Engineer: The target is a bacterial SnoaL-like domain-containing protein: MRFACPISAGRFLESYGAPGLDSPRKNVVRRYIDGFNRLDEAQVKSCLSESMRWTLFGHFQITGKSKQHKQINGLPDCEGPPRITIRHLVEEGETIMAELFCELDRKDGSVMRLAMAEVYIFEDDLIAERRAFATPLVENAFR

The starting minibinder is: MIFDNDNYMAIEAYAIGETKEVDGKEYELYEAIVYDRKTKKAGLAYAVYDEEKDEISFFKDKN

Analyst: All structures and changes in binding here are computed predictions, not laboratory measurements.

Engineer: What do Ile11→Lys and Glu55→Ala do to the binder?

Analyst: Predicted binding is far weaker, and the variant has no reliable placement. In the baseline, Ile11 on strand 1 rests against the target's Phe36 and Pro82, while Glu55 on strand 5 meets its Lys67. Putting a charge on that hydrophobic patch is plausibly costly, though either mutation could be responsible.

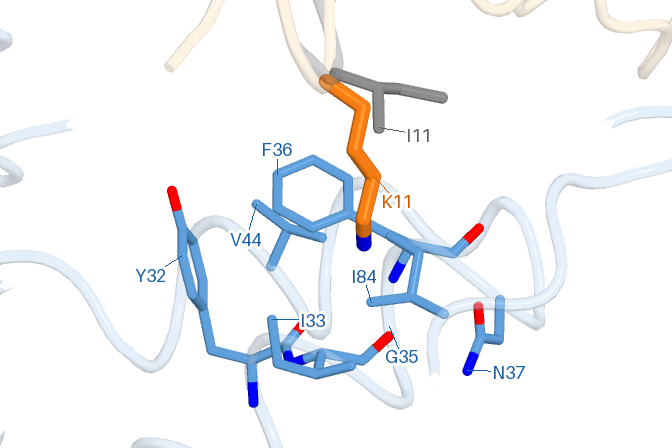
Ile11→Lys laid onto the earlier pose near target Phe36 and Ile84, with the old side chain gray, the new one orange and target residues blue. The close-ups each come from a single predicted structure, whose polar contacts are dashed; the description keeps to bonds found in a majority of the models.

Engineer: And Met1→His with Ala42→Tyr?

Analyst: The pair badly underperforms in silico, leaving the pose uncertain. Met1, at the binder's tip, only grazes the target. Ala42 on strand 4 lies against target Leu39 and forms a backbone hydrogen bond with Glu79, so a large ring might crowd that close approach.

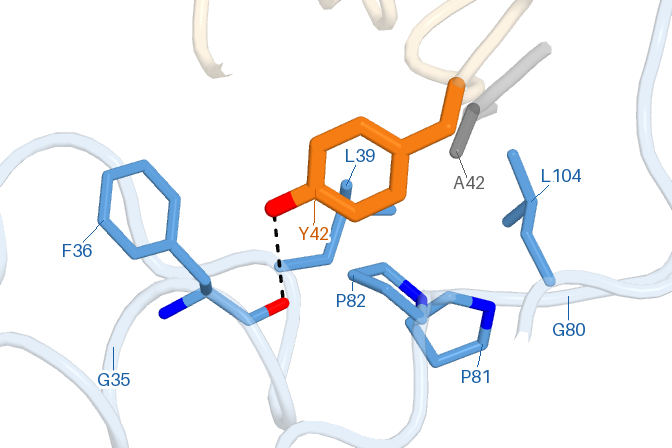
Ala42→Tyr among target Leu39, Pro82 and Leu104.

Engineer: How about Ile2→Phe and Leu44→Glu?

Analyst: Predicted affinity falls steeply, again without a dependable pose. Ile2, in the opening loop, touches target Met52 and Gly64. Leu44 on strand 4 covers target Leu104, Arg106 and Met112. Despite the arginine, that surface may be too greasy for glutamate, but the phenylalanine could also be at fault.

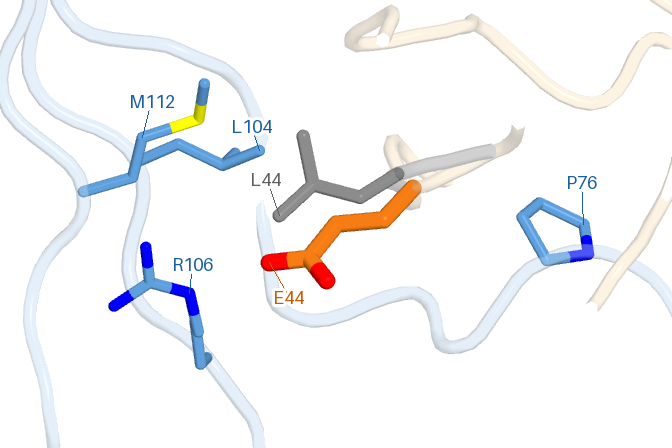
Leu44→Glu laid onto the earlier pose beside target Leu104, Arg106 and Met112.

Engineer: What if Ile2→Lys comes with Phe59→Trp?

Analyst: That ranks far lower, and no convincing complex emerges. Lysine puts a charge where isoleucine meets target Met52, while tryptophan enlarges a strand 5 residue that just brushes target Ile72. Their effects can't be separated.

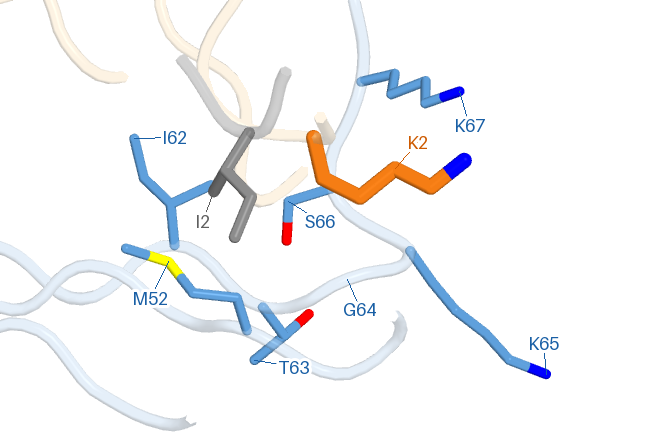
Ile2→Lys near target Met52, Ile62 and Gly64.

Engineer: Where do Asn5→Ser and Ala42→Met land?

Analyst: They are expected to reduce affinity. Ser5, in the opening loop, gains a hydrogen bond to target Gln68, and Met42 reaches beyond target Leu39 to Cys78, Pro82 and Leu104. However, binder Ala10 loses target Trp54 and binder Ile33 loses Leu104. The longer methionine may be displacing its neighbors.

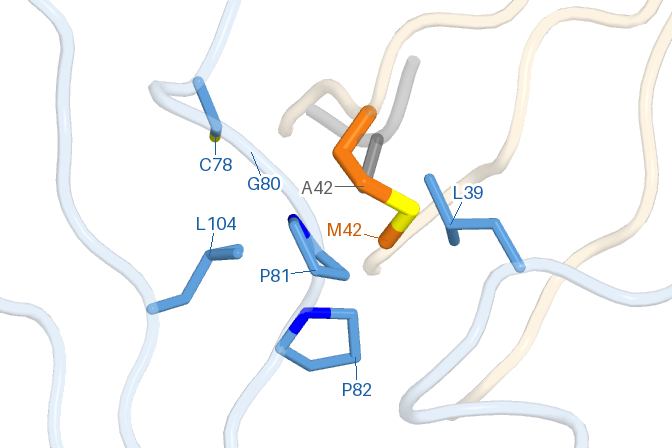
Ala42→Met beside target Leu39, Cys78, Pro82 and Leu104.

Engineer: What about Ala42→Gly with Asp54→Glu?

Analyst: Predicted binding is much weaker. Gly42 scarcely reaches target Leu39 and loses the backbone bond to Glu79. On strand 5, Glu54 gives up aspartate's hydrogen bonds with target Ser66 and Lys67. Two backbone anchors go together, which probably loosens the fit.

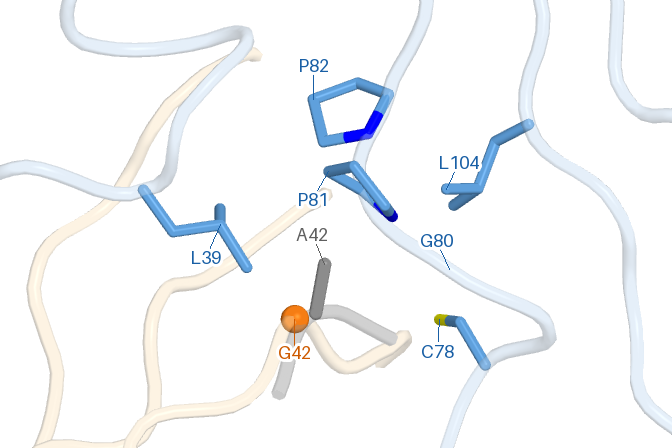
Ala42→Gly near target Leu39 and Cys78.

Engineer: Does Phe58→Tyr alone change anything?

Analyst: It ranks about level, so the starting design remains the baseline. This strand 5 residue trades contact with target Ile72 for a backbone hydrogen bond with Lys70. The added hydroxyl seems tolerated, with no net benefit.

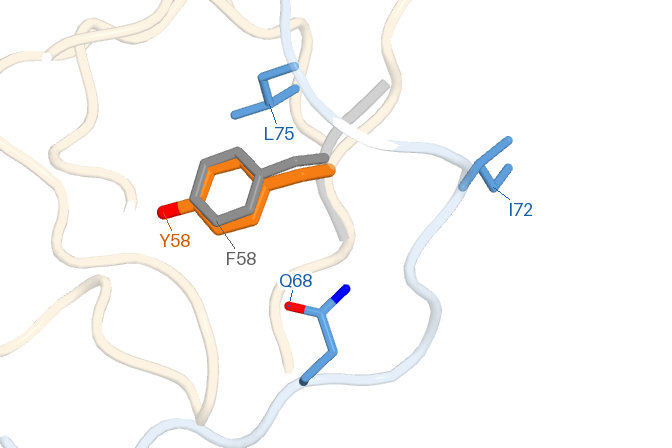
Phe58→Tyr near target Gln68, Ile72 and Leu75.

Engineer: How do Ala42→Arg and Glu51→Ser fare?

Analyst: Predicted affinity drops sharply, and the binder's position becomes unclear. Glu51 is a loop residue with only glancing contact at target His59 and Phe60. Arginine is the likelier problem, bringing length and charge to the spot beside target Leu39, though it isn't tested alone.

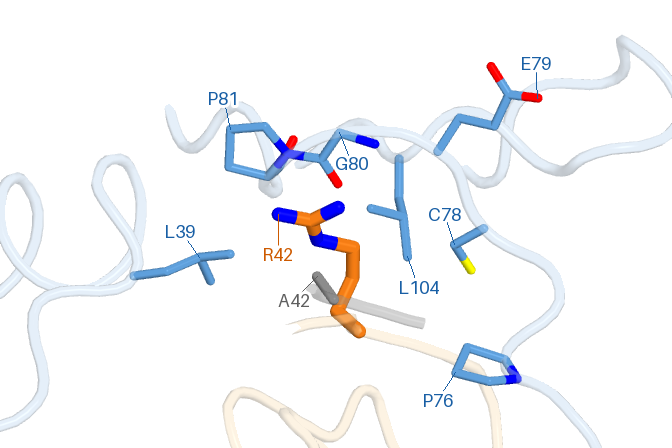
Ala42→Arg near target Leu39, Glu79 and Leu104.

Engineer: And Tyr14→Met with Ser57→Tyr?

Analyst: They underperform in silico by a wide margin. On strand 1, Met14 keeps tyrosine's contacts with target Met112, Leu114 and Pro136 but loses Ala134. Tyr57 on strand 5 gains contact with target Lys70, while binder Tyr30 loses its hydrogen bond to target His59. A flat ring may cover the patch at position 14 better than a flexible chain.

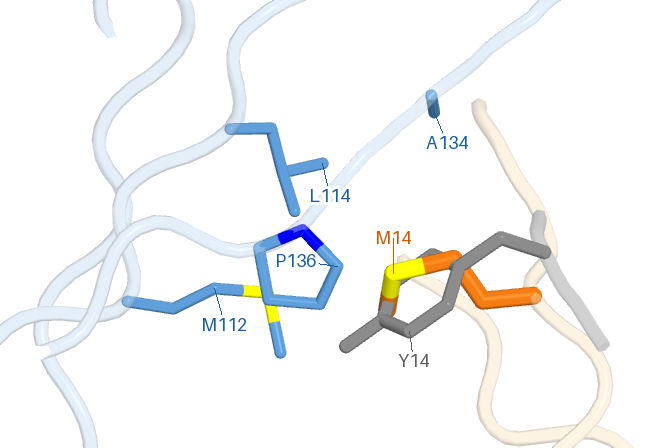
Tyr14→Met against target Met112, Leu114, Ala134 and Pro136.

Engineer: What happens with Ile2→Pro and Ala42→Val?

Analyst: This variant outperforms the baseline in silico and replaces it. Pro2 keeps target Met52 and adds Arg53, Trp54 and Ile62, while Val42 spans target Leu39 and Leu104. Proline may steady the loop, and valine is a compact hydrophobe suited to strands. The credit belongs to the pair.

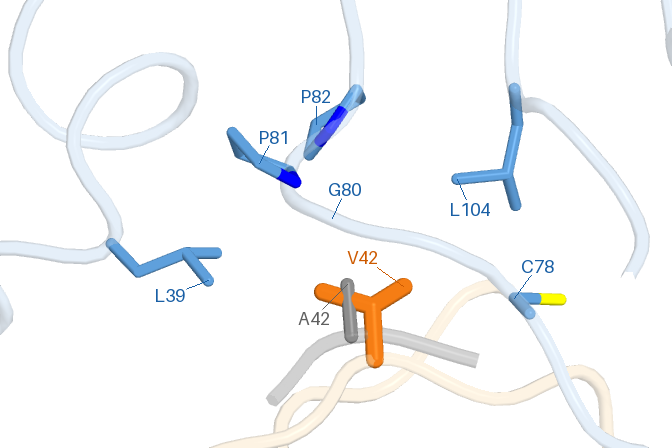
Ala42→Val beside target Leu39 and Leu104.

Engineer: On that baseline, what does Leu44→Val do?

Analyst: Predicted affinity rises, and the mutation is carried forward. Leucine touches target Cys78, Leu104 and Met112, whereas valine meets Arg106 and Met112, and binder Val42 picks up Cys78. The shorter, still hydrophobic side chain may let strand 4 settle more comfortably.

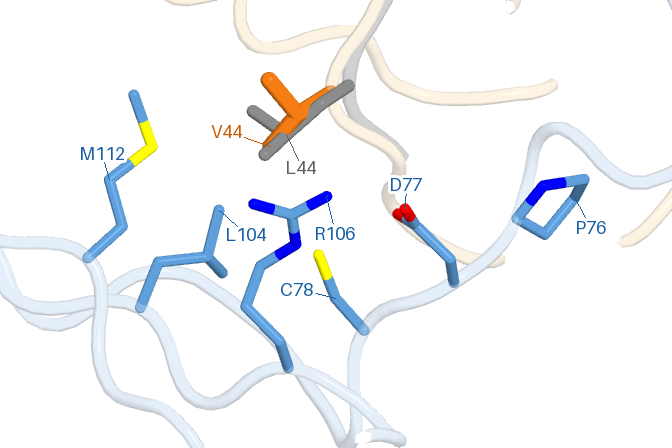
Leu44→Val near target Cys78, Leu104, Arg106 and Met112.

Engineer: How about Tyr8→Trp and Ala13→Leu, both on strand 1?

Analyst: Predicted binding is essentially unchanged, so neither is kept. Trp8 leaves tyrosine's hydrophobic partners, target Ile72 and Leu75, for Gln68 and Lys70. Leu13 firms up a faint contact with target Leu56. A gain and a loss may be cancelling.

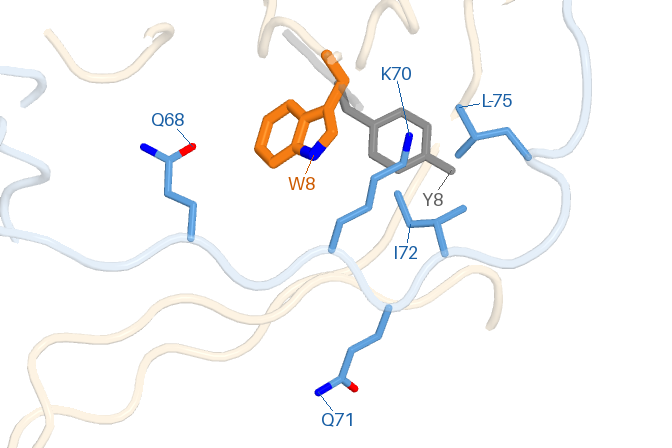
Tyr8→Trp near target Gln68, Lys70, Ile72 and Leu75.

Engineer: What does Asn5→Ser do by itself?

Analyst: It ranks about the same and is left out. Serine sits against target Gln68, which asparagine only skims. That points toward Met42 as the liability in their shared round, although the baseline has since changed.

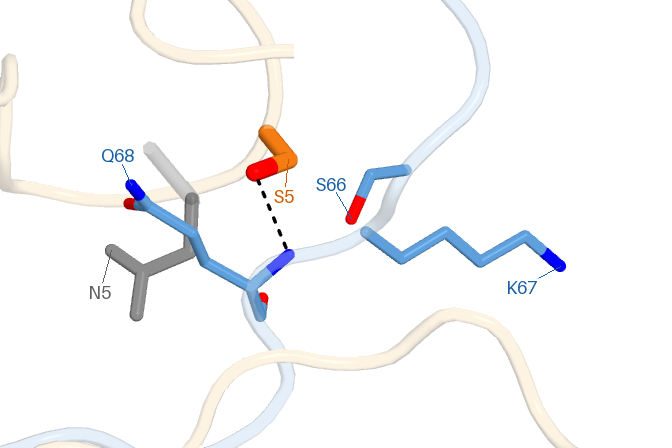
Asn5→Ser beside target Ser66, Lys67 and Gln68.

Engineer: And Ala15→Pro with Tyr49→Lys?

Analyst: Together they are expected to enhance affinity, and both join the baseline. Pro15 on strand 1 retains alanine's contact with target His59. On strand 4, Lys49 gives up target Ile62, stays against Phe60 and hydrogen-bonds to the Gln61 backbone. Lysine's hydrocarbon stem and polar tip could suit that site, but proline may contribute too.

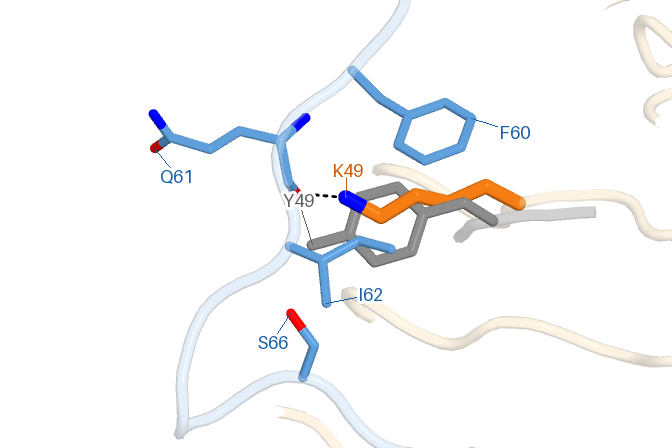
Tyr49→Lys beside target Phe60, Gln61 and Ile62.

Engineer: What comes of Phe3→Leu and Asp6→Asn in the opening loop?

Analyst: Predicted binding is weaker. Leu3 keeps target Ile62 and Ser66 but misses Lys67 and Gln68, which phenylalanine reaches. Asn6 retains the hydrogen bond to the target's Gln68 backbone and loses the one to Gln71. Either loss could loosen the loop's hold.

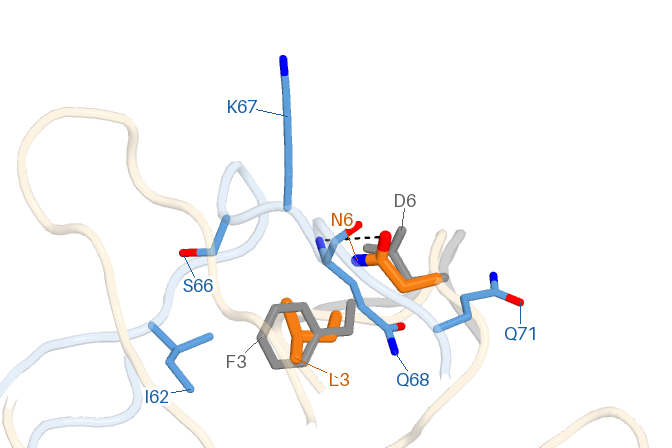
Phe3→Leu and Asp6→Asn along target Ile62, Ser66, Lys67, Gln68 and Gln71.

Engineer: How does Ala45→Thr compare?

Analyst: Predicted affinity falls. Alanine on strand 4 nestles against target Leu75, whereas threonine makes only slight contact with it and Ile72. Binder Phe3 also loses target Ser66, Lys67 and Gln68. A larger, more polar side chain apparently disturbs the fit beyond its own site.

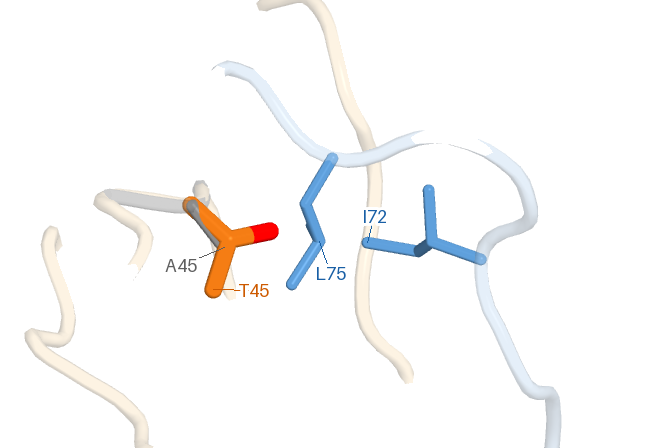
Ala45→Thr near target Ile72 and Leu75.

Engineer: What about Glu12→Ala with Val42→Ala?

Analyst: The pair performs on par in silico, and the baseline stands. On strand 1, Ala12 loses the salt bridge to target Arg130 and firm contact with Leu114 and Ala134, but also escapes the like charge of Glu118. Ala42 loses target Leu104 while keeping Leu39 and the backbone bond to Cys78. Relieved repulsion may offset the losses, and neither original residue looks indispensable.

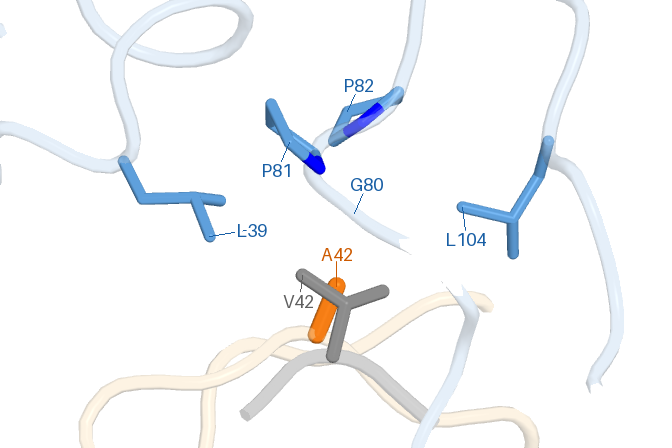
Val42→Ala near target Leu39 and Leu104.

Engineer: And Glu51→Leu with Phe59→Asn?

Analyst: That ranks much lower. Leu51 makes no lasting target contact, Asn59 only brushes target Ile72, and binder Phe3 slips off target Ser66, Lys67 and Gln68. Both positions are marginal at the interface, so their own contacts don't explain a drop this large.

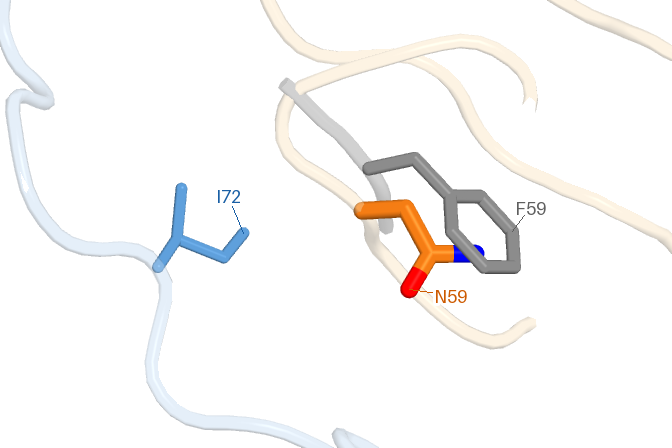
Phe59→Asn near target Ile72.

Engineer: What do Asp4→Asn and Tyr30→Phe do?

Analyst: Predicted affinity holds about steady, and neither is adopted. In the opening loop, Asn4 sheds both a salt bridge with target Lys45 and a like-charge encounter with Glu41. On strand 3, Phe30 loses the hydrogen bond to target His59 but still touches Leu56, His59 and Phe60. The ring seems to matter more than its hydroxyl.

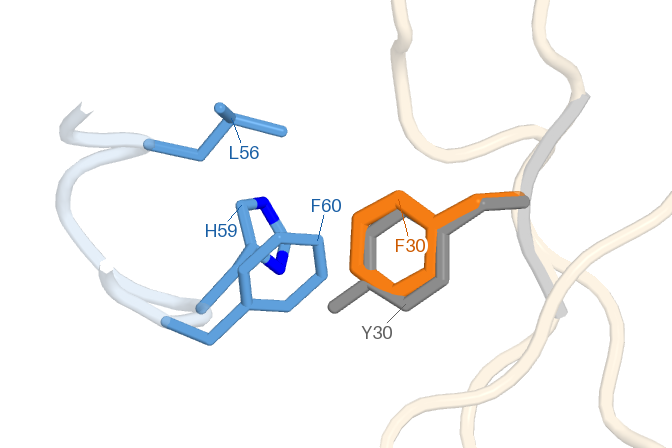
Tyr30→Phe against target Leu56, His59 and Phe60.

Engineer: Which design is best overall?

Analyst: The one carrying Ile2→Pro, Ala15→Pro, Ala42→Val, Leu44→Val and Tyr49→Lys. Its predicted binding is far stronger than the starting design's, and its interface is confidently modelled: MPFDNDNYMAIEAYPIGETKEVDGKEYELYEAIVYDRKTKKVGVAYAVKDEEKDEISFFKDKN

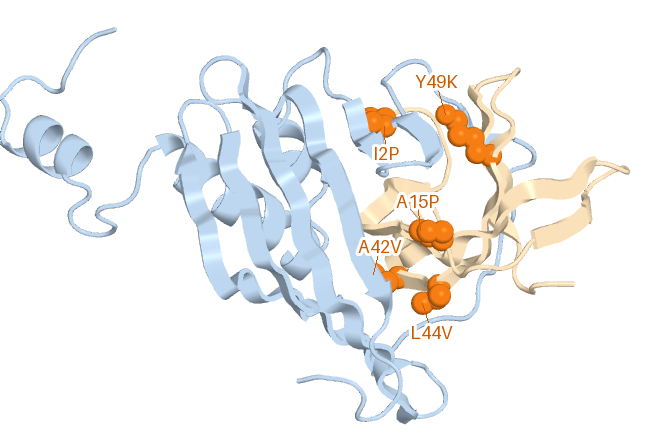
The final complex, with the target pale blue, the binder pale orange and side chains that differ from the start as orange spheres.

Engineer: So what does this target want from a binder?

Analyst: The predictions favor compact, nonpolar side chains on binder strand 4: valine or alanine at 42 against target Leu39, valine at 44 against Met112, and alanine at 45 against Leu75. The best design also sets binder Ile11 against target Phe36 and Pro82, and aromatic rings at 3, 14 and 30 against the patches around target Ile62, Leu114 and Phe60.

Polar anchors include binder Asp6 to target Gln68 and Gln71, Lys49 to the Gln61 backbone, and backbone pairing of binder Asp54 and Ile56 with target Lys67. Prolines at binder positions 2 and 15 each belong to a favorable pair.

The predictions argue against threonine at binder position 45. More tentatively, since these mutations come in pairs, they disfavor long side chains or glycine at 42, charges at 2, 11 or 44, lengthening Asp54, and replacing Phe3, Tyr14, Glu51 or Phe59.